Student: The target is the hydrogenase maturation factor HypA from Lachnospiraceae, and the binder is a small helical protein of 88 residues.
Target sequence: MHELGIVFHIAKKVESIAVENHVSHVAKVVLEIGEVSTVVPSYLEDCWKWKCTKSGILKDCALEIEMIPAVTFCEDCEKTYGTVEHGKTCPYCGSEHTYLVQGNEHTIKEIVVYEEDRDDNVDEKAENHALEEIEHEDNGAMPIAEETSKKAESFEE
Starting binder: QEEEEEEERLLEEDLEMMFYFIKKKGDRALKDGDAEKLRKEAKELVEEYEEAYEKRKEEEEEDEDLEIYLEIAEELLEELEELYKKAQ

Here is the predicted structure of the unmutated complex.
Amino acid sequence: MHELGIVFHIAKKVESIAVENHVSHVAKVVLEIGEVSTVVPSYLEDCWKWKCTKSGILKDCALEIEMIPAVTFCEDCEKTYGTVEHGKTCPYCGSEHTYLVQGNEHTIKEIVVYEEDRDDNVDEKAENHALEEIEHEDNGAMPIAEETSKKAESFEE
Amino acid sequence: QEEEEEEERLLEEDLEMMFYFIKKKGDRALKDGDAEKLRKEAKELVEEYEEAYEKRKEEEEEDEDLEIYLEIAEELLEELEELYKKAQ
Repeated sequence: MHELGIVFHIAKKVESIAVENHVSHVAKVVLEIGEVSTVVPSYLEDCWKWKCTKSGILKDCALEIEMIPAVTFCEDCEKTYGTVEHGKTCPYCGSEHTYLVQGNEHTIKEIVVYEEDRDDNVDEKAENHALEEIEHEDNGAMPIAEETSKKAESFEE
Repeated sequence: QEEEEEEERLLEEDLEMMFYFIKKKGDRALKDGDAEKLRKEAKELVEEYEEAYEKRKEEEEEDEDLEIYLEIAEELLEELEELYKKAQ
């Protein structure tokens, strides 16, 4: 289960953030989904829609998906290349000492709320274009994956 | 060991298939009597995830993924119970 598990993890995180910021309804969530994450966007949207029927905070919450291109770094020649076209083999030097630097994410980029939500308006992050986040199997350690605007890494597995 | 990982993968596949079956069939499952069968299958999946979760807990390993998958299985069962009630 790839898409359902991702949706439940993301929803849990968004609900937690909403509660901490006194938000009763979230209008939209923007996700960054890596090109090689094996996530099928339409399936993810179907799962999201279903999960939202189970959550008052996420009721009618829209989902927007931004695809993140997969990029691989070669340790031998120190160049990057498109992962989908070449895989683990560097097209410049033939090395297989390579690793993925992006393209396997499923991270929260932005959480959009309604302005009238409770008297305590959403905190400044929502007013300021939205919360940004990152993801990936390795860096869930960020204070809040959605608040970092740099996604040098993502981590989820 | 590797056998445990294979079992978890198979359980995940069962959840995914059940979700998409419910989404595709919806009200038709009510009509064909499939709701009772699916409810029974969902109940078995919940039991299997509960057993896997308890085993990991006895080994003092936290497994957030198993917790999430158990939640998914329970919500699928709840959906099927509602469909079953509509078929009555």
The structures are modelled, and every verdict on binding here is a prediction drawn from the modelled interface, not a measurement.

Student: The first trial makes two swaps in the binder, Glu50 to Arg on helix 3 and Glu75 to Tyr on helix 4. Glu50 touches nothing on the target. Glu75 lies against the target's Phe8, Trp50 and Lys54 and forms a salt bridge with its Lys51. Quick question: does the pair make the binder bind the target better?

Tutor: Yes, predicted binding goes up, and this double variant becomes the parent. Tyr75 gives up the salt bridge but still packs against target Phe8, Trp50 and Lys54, and the binder's Ile72 now reaches Trp50 too. An aromatic ring probably suits Phe8 and Trp50 better than an acid does. Arg50 still touches nothing, though its share can't be separated out.

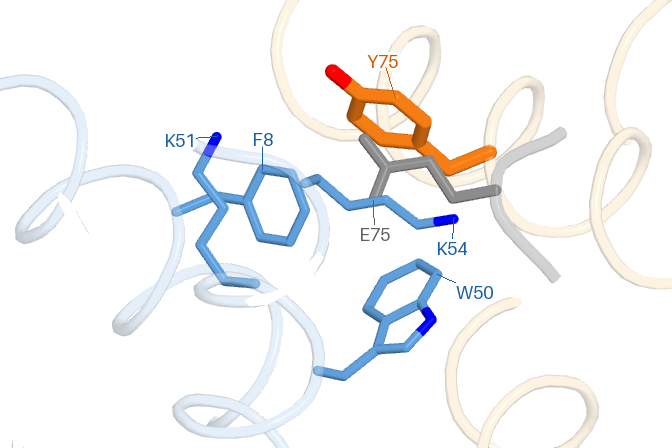
Glu75 to Tyr in close-up, old side chain gray, new one orange, and target residues Phe8, Trp50, Lys51 and Lys54 blue. The close-ups each come from a single predicted structure, whose polar contacts are dashed; the text follows the consensus of the predictions, so the two can differ.

Student: Next, Glu16 to Ala on helix 1. In the parent, Glu16 packs on target Met1 and Leu4 and hydrogen-bonds to the backbone of His2, but it also sits near Glu3, which carries the same charge. Good idea or bad idea for binding?

Tutor: Neither, really. Predicted binding holds steady, so the parent stays as it was. Ala16 keeps only the contact with Met1. Losing the hydrogen bond and losing the repulsion from target Glu3 may roughly cancel.

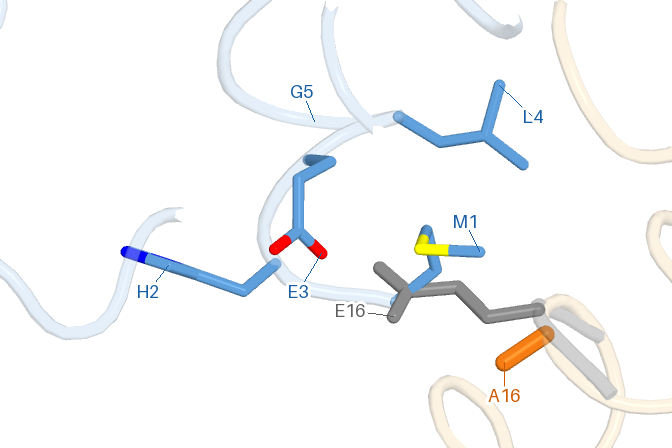
Glu16 to Ala, with target residues Met1, His2, Glu3, Leu4 and Gly5.

Student: Now Glu16 to His together with Lys23 to Phe, both on helix 1. Glu16 has the contacts we just went through, and Lys23 lies against target Trp50. Does this pair damage binding to the target?

Tutor: It does; predicted binding suffers, and the parent is kept. The model settles on no definite placement for the variant, so there are no new contacts to read. Phe beside Trp50 sounds reasonable on paper, so the contacts don't explain the loss, and the trial can't say which swap is responsible.

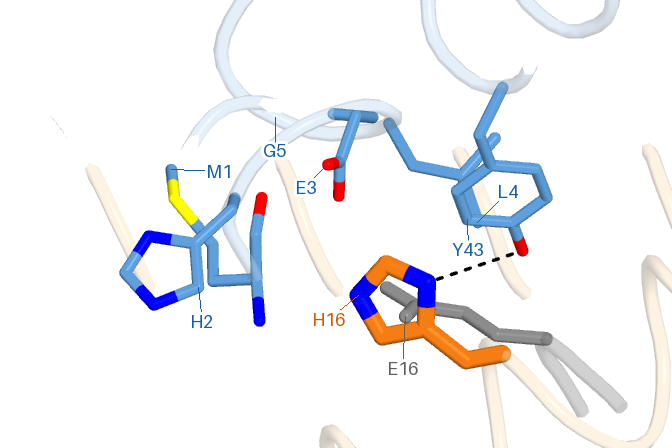
Glu16 to His, with target residues Met1, His2, Glu3, Leu4, Gly5 and Tyr43.

Student: Over to helix 4, with Glu71 to Asp and Ile72 to Phe. Glu71 packs on target Phe8, and Ile72 sits among Leu4, Phe8 and Trp50. Does the pair weaken or strengthen binding?

Tutor: It weakens it, by a large margin in the predictions, and the parent stands. Again the variant has no reliable placement. Phe is bulkier than Ile, and the space between those three target residues may not have room for it, but Asp71 changed at the same time.

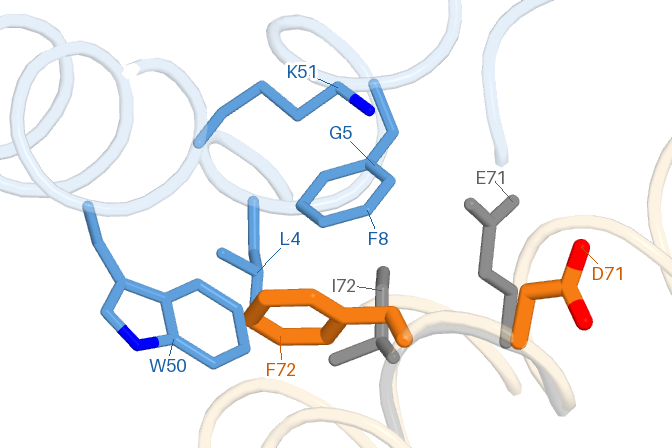
Ile72 to Phe and Glu71 to Asp, laid onto the earlier design's pose, with target residues Leu4, Gly5, Phe8, Trp50 and Lys51.

Student: Then a gentler change at 72: Ile72 to Leu, along with Lys23 to Met. Ile72 still touches target Leu4, Phe8 and Trp50, and Lys23 touches Trp50. True or false: this variant would outperform the parent?

Tutor: False; it is predicted to do far worse, and the parent stays. No dependable pose comes out of the model. Leu is as greasy as Ile but shaped differently, so shape may matter at 72. Met23 could equally be at fault.

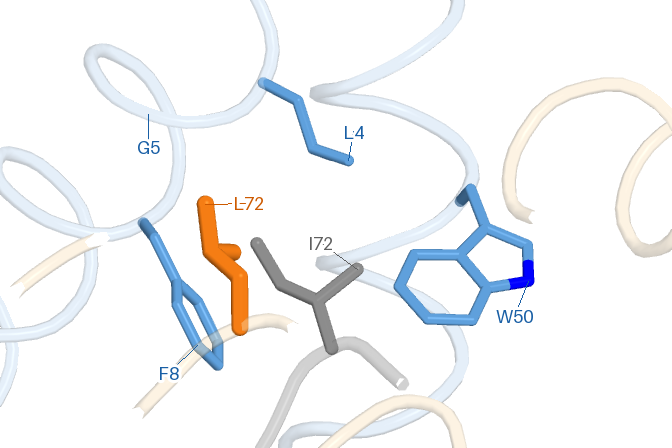
Ile72 to Leu, with target residues Leu4, Gly5, Phe8 and Trp50.

Student: What about Glu5 to Val on helix 1 with Glu64 to Ile on helix 4? Glu5 touches nothing, and Glu64 only grazes target His9, Lys12 and Pro143. Does that improve binding?

Tutor: No, it's predicted to be roughly neutral, and the parent is unchanged. Ile64 now packs on target Lys12, while the neighboring binder residue Asp65 loses its hydrogen bond to target His9. A small gain and a small loss may offset each other.

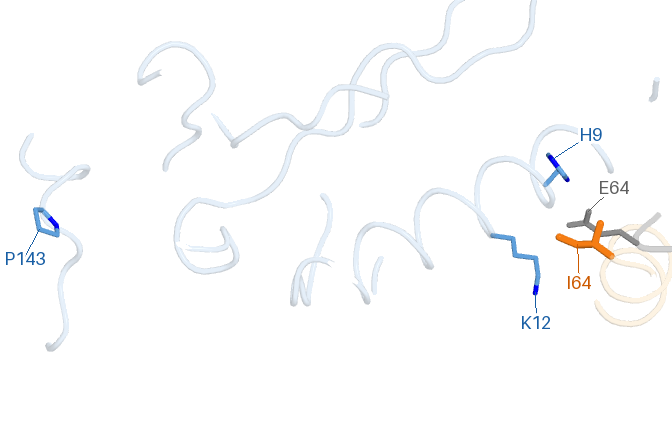
Glu64 to Ile, with target residues His9, Lys12 and Pro143.

Student: Back to helix 1, with Glu16 to Arg and Phe19 to Met. Glu16 touches target Met1, Leu4 and the backbone of His2, close to Glu3. Phe19 packs on Leu4, Cys47 and Trp50. Quick question: does the binder bind better with these?

Tutor: No, it's predicted to bind far worse, so the parent remains. The model finds no trustworthy arrangement. Arg16 would carry the opposite charge to target Glu3, which sounds helpful, so losing the flat ring of Phe19 is one plausible cause. The pairing leaves that unproven.

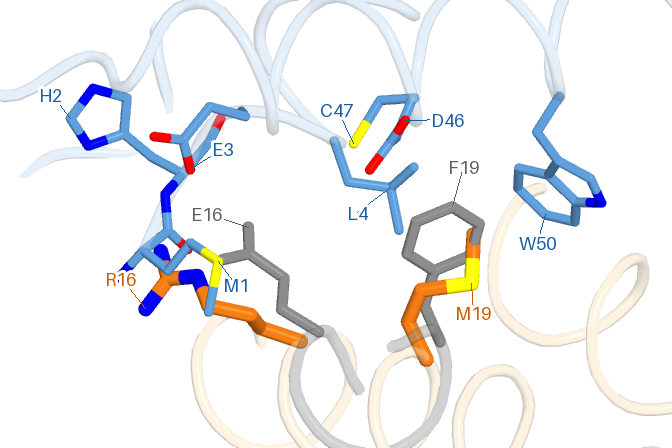
Glu16 to Arg and Phe19 to Met, laid onto the earlier design's pose, with target residues Met1, His2, Glu3, Leu4, Asp46, Cys47 and Trp50.

Student: Ile72 to Leu comes round again, this time with Glu79 to Ala, also on helix 4. Ile72's neighbors are the same three target residues. Glu79 packs on Trp50 and Lys54, hydrogen-bonds to Trp50 and forms a salt bridge with Lys54. Good idea or bad idea?

Tutor: Bad idea; predicted binding drops sharply, and the parent holds. Once more there is no settled pose. Ala79 can't form a salt bridge with target Lys54, which may hurt. Leu72 has now been in two heavy losses, each time with a different partner, which raises suspicion without proving anything.

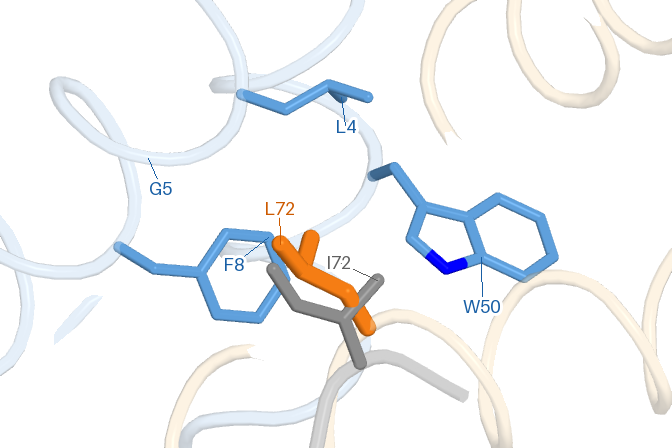
Ile72 to Leu, with target residues Leu4, Gly5, Phe8 and Trp50.

Student: Lys24 to Gln on helix 1 and Glu64 to Ala on helix 4. Lys24 makes a salt bridge with target Asp46, while Glu64 just brushes His9, Lys12 and Pro143. Does this damage binding?

Tutor: It doesn't; predicted binding is stable, and the parent carries on. Neither new residue keeps a steady contact. Gln has no charge to pair with Asp46, so that salt bridge seems to add little here, perhaps because it lies at the edge of the contact area.

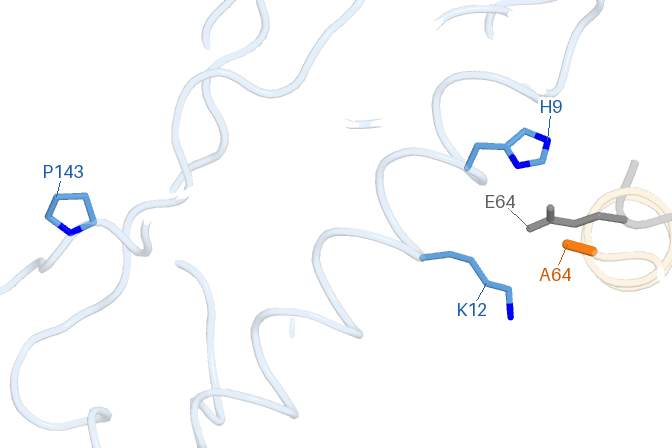
Glu64 to Ala, with target residues His9, Lys12 and Pro143.

Student: Next, Glu5 to Lys on helix 1 with Ile68 to Tyr on helix 4. Glu5 is away from the target, and Ile68 packs on target Phe8 and His9. Does the pair weaken or strengthen binding?

Tutor: It weakens it, and the predicted drop is large. The parent stays. The model gives no firm placement. Tyr is much larger than Ile and may not fit against Phe8 and His9, though Lys5 came along with it.

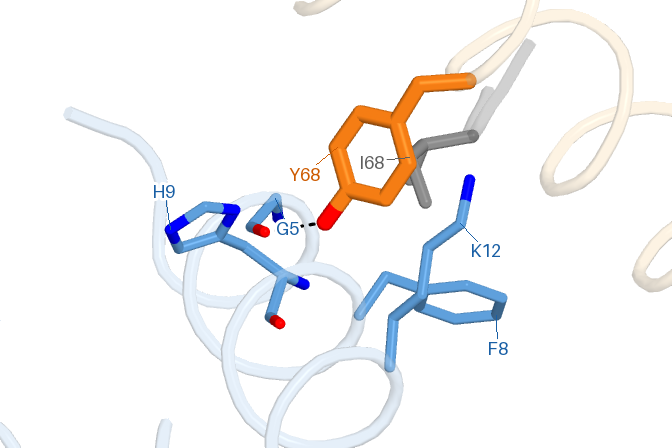
Ile68 to Tyr, with target residues Gly5, Phe8, His9 and Lys12.

Student: A single swap now, Glu79 to Asp, which keeps the charge and shortens the side chain. Glu79 packs on target Trp50 and Lys54, hydrogen-bonds to Trp50 and pairs with Lys54. True or false: it would outperform the parent?

Tutor: True; it is predicted to outperform it, and Asp79 is carried forward. The hydrogen bond to Trp50 and the salt bridge with Lys54 both survive, while the packing contacts go. Keeping the acid fits target Lys54, but the contacts don't show why the shorter one does better.

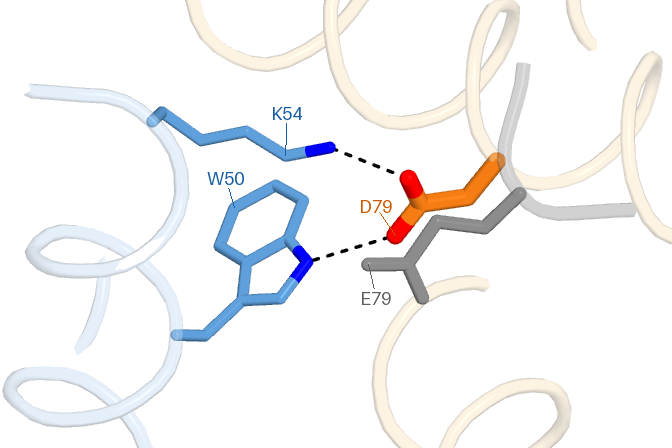
Glu79 to Asp, with target residues Trp50 and Lys54.

Student: Glu16 to His returns, now with Lys23 to Trp. In this parent Glu16 packs on target Met1, and Lys23 has no steady contact. Does the pair improve binding?

Tutor: Yes, in the predictions, and both swaps join the parent. His16 packs on target Tyr43 and hydrogen-bonds to it, and Trp23 lies against Lys49 and Trp50. Nearby, binder Lys24 pairs with Asp46, and Glu71 takes over from Glu67 in pairing with Lys12. A broad aromatic ring against Trp50 is a likely help, but the two swaps can't be credited separately. The earlier His16 trial had Phe23 and a different parent, so it isn't a clean comparison.

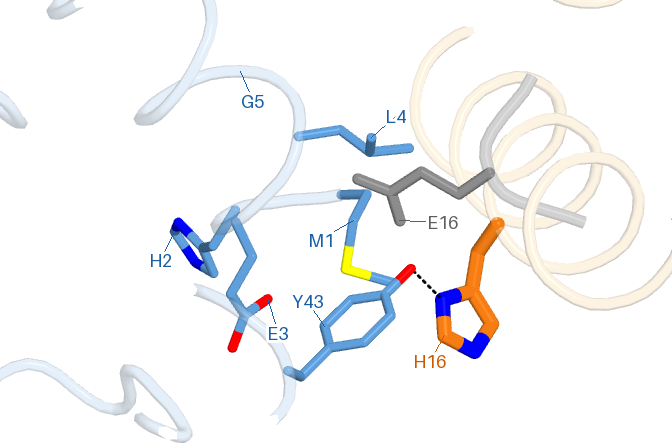
Glu16 to His, with target residues Met1, His2, Glu3, Leu4, Gly5 and Tyr43.

Student: On helix 4, Glu64 to Arg and Tyr69 to Leu. Glu64 now hydrogen-bonds to target His9, and Tyr69 only skims Met1 and Gly5. Quick question: is binding better?

Tutor: No, it's predicted to be worse, and the parent is retained. Arg64 and Leu69 have no steady contact with the target, though binder Phe19 picks up Asp46. The lost hydrogen bond to His9 is a likely part of the cost.

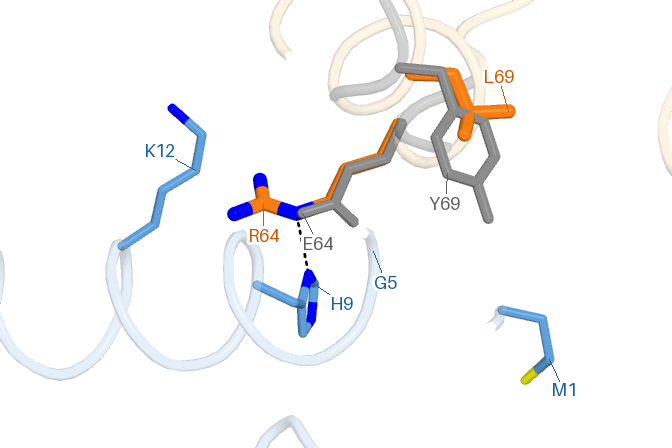
Glu64 to Arg and Tyr69 to Leu, with target residues Met1, Gly5, His9 and Lys12.

Student: Position 69 again, Tyr69 to Asp, with Gln1 to Ser in the loop at the start of the chain. Tyr69 has the same faint contacts with target Met1 and Gly5, and Gln1 has none. Good idea or bad idea?

Tutor: Good idea; predicted affinity rises, and both swaps are kept in the new parent. Asp69 hydrogen-bonds to target His2, a polar partner for a polar side chain, which probably helps. Ser1 still touches nothing, though its effect isn't tested alone.

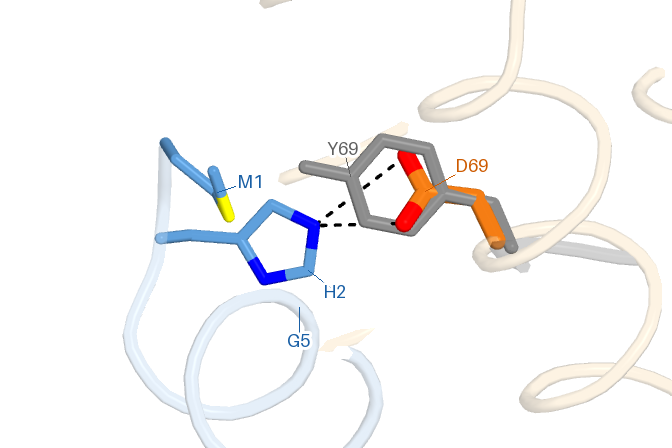
Tyr69 to Asp, with target residues Met1, His2 and Gly5.

Student: Glu8 to Ile on helix 1 and Leu38 to Tyr on helix 3. Neither old residue touches the target. Does this pair damage binding?

Tutor: It does; predicted binding suffers, so the parent stays. The new residues don't reach the target either, and no other contact changes. The contacts simply don't explain this one.

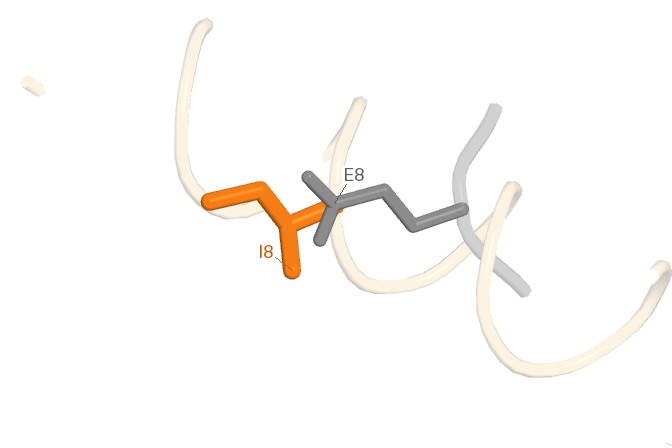
Glu8 to Ile, with no target residue close enough to be drawn.

Student: Two more away from the target: Lys25 to Asn in the loop after helix 1, and Asp32 to Ala on helix 3. Do they weaken or strengthen binding?

Tutor: They weaken it, according to the predictions, and the parent is kept. Asn25 and Ala32 touch nothing, yet helix 1 changes its contacts. His16 loses its hydrogen bond to target Tyr43, Phe19 its packing on Tyr43, and Glu12 its contact with His2. Tyr20 gains Tyr43 and Trp23 gains Asp46. The swaps may act indirectly, by shifting that helix.

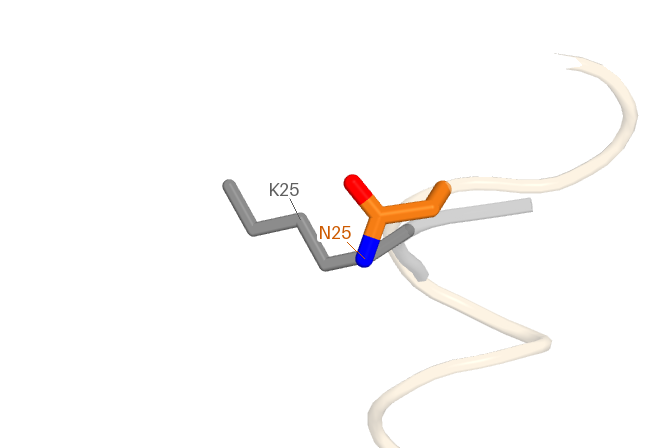
Lys25 to Asn, with no target residue close enough to be drawn.

Student: Glu12 to Gly with Lys24 to Met, both on helix 1. Glu12 packs on target His2, and Lys24 pairs with Asp46. True or false: this variant would outperform the parent?

Tutor: False; it is predicted to fall far short, and the parent stands. Gly12 hardly meets Met1, Met24 has no steady contact, and His16 gains Met1. Gly has no side chain to pack and tends to loosen helices, so it may be the larger problem, but the pair doesn't settle that.

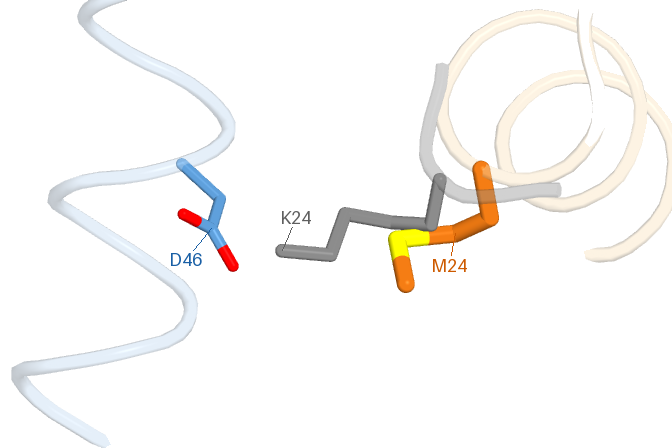
Lys24 to Met, with target residue Asp46.

Student: Finally, Ile68 to Lys and Leu76 to Arg on helix 4. Ile68 packs on target Phe8 and His9, and Leu76 on Trp50. Does that improve binding?

Tutor: No, it makes predicted binding far worse, and the parent survives. The model can't place the variant with any certainty. Both swaps put a positive charge where a greasy side chain met an aromatic residue, a likely reason for the loss.

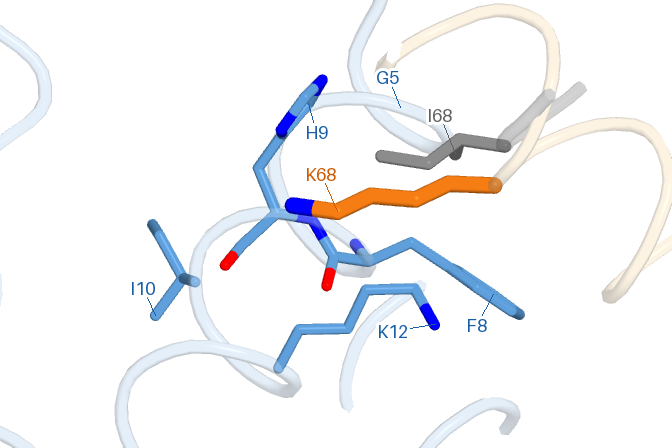
Ile68 to Lys, laid onto the earlier design's pose, with target residues Gly5, Phe8, His9, Ile10 and Lys12.

Student: So where does the design end up?

Tutor: The best design is the parent from the Tyr69 to Asp trial. It carries Ser1, His16, Trp23, Arg50, Tyr75, Asp69 and Asp79, and its predicted binding is far better than the start's.
Final binder: SEEEEEEERLLEEDLHMMFYFIWKKGDRALKDGDAEKLRKEAKELVEEYREAYEKRKEEEEEDEDLEIDLEIAEYLLEDLEELYKKAQ

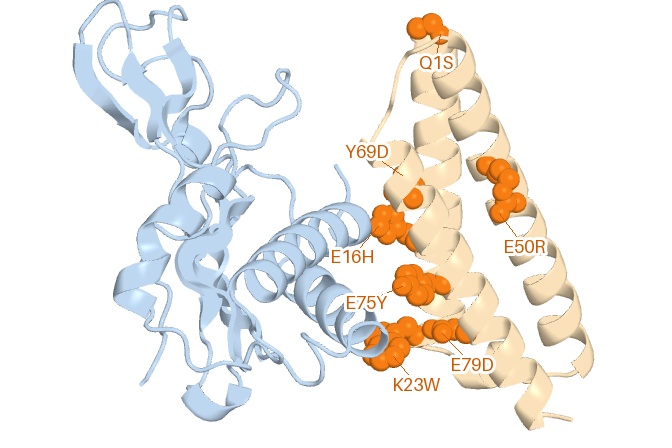
The whole final complex, target pale blue and binder pale orange, with the side chains that differ from the start as orange spheres.

Student: What does this target want from a binder, then?

Tutor: The predictions favor two binder helices, 1 and 4, closing over a greasy, aromatic patch made by the target's Leu4, Phe8 and Trp50. Phe19, Ile68, Ile72 and Leu76 cover it, and all four are best left alone: every variant that changed one of them did far worse, though always with a second swap present. At 72 even Leu and Phe went with heavy losses, and at 68 so did Tyr and Lys. Aromatic side chains look right at 75, against Phe8 and Trp50, and at 23, where Trp came with a gain but Phe and Met came with losses.

Around that patch, polar groups should match their partners. Position 79 wants a short acid for target Lys54 and Trp50, the clearest lesson here because that swap was tried alone. Asp at 69 suits His2, and His at 16 suits Tyr43, but both arrived in pairs. Positions 24 and 64 look more forgiving: Gln24 and Ala64 together cost nothing, although Arg64 and Met24 each appeared in a losing pair.

What to avoid is charge or a change of bulk in the greasy core, and Gly at 12, with some doubt. Nor should residues that never touch the target be treated as free to change, since the pairs at 8 and 38 and at 25 and 32 both lowered predicted binding.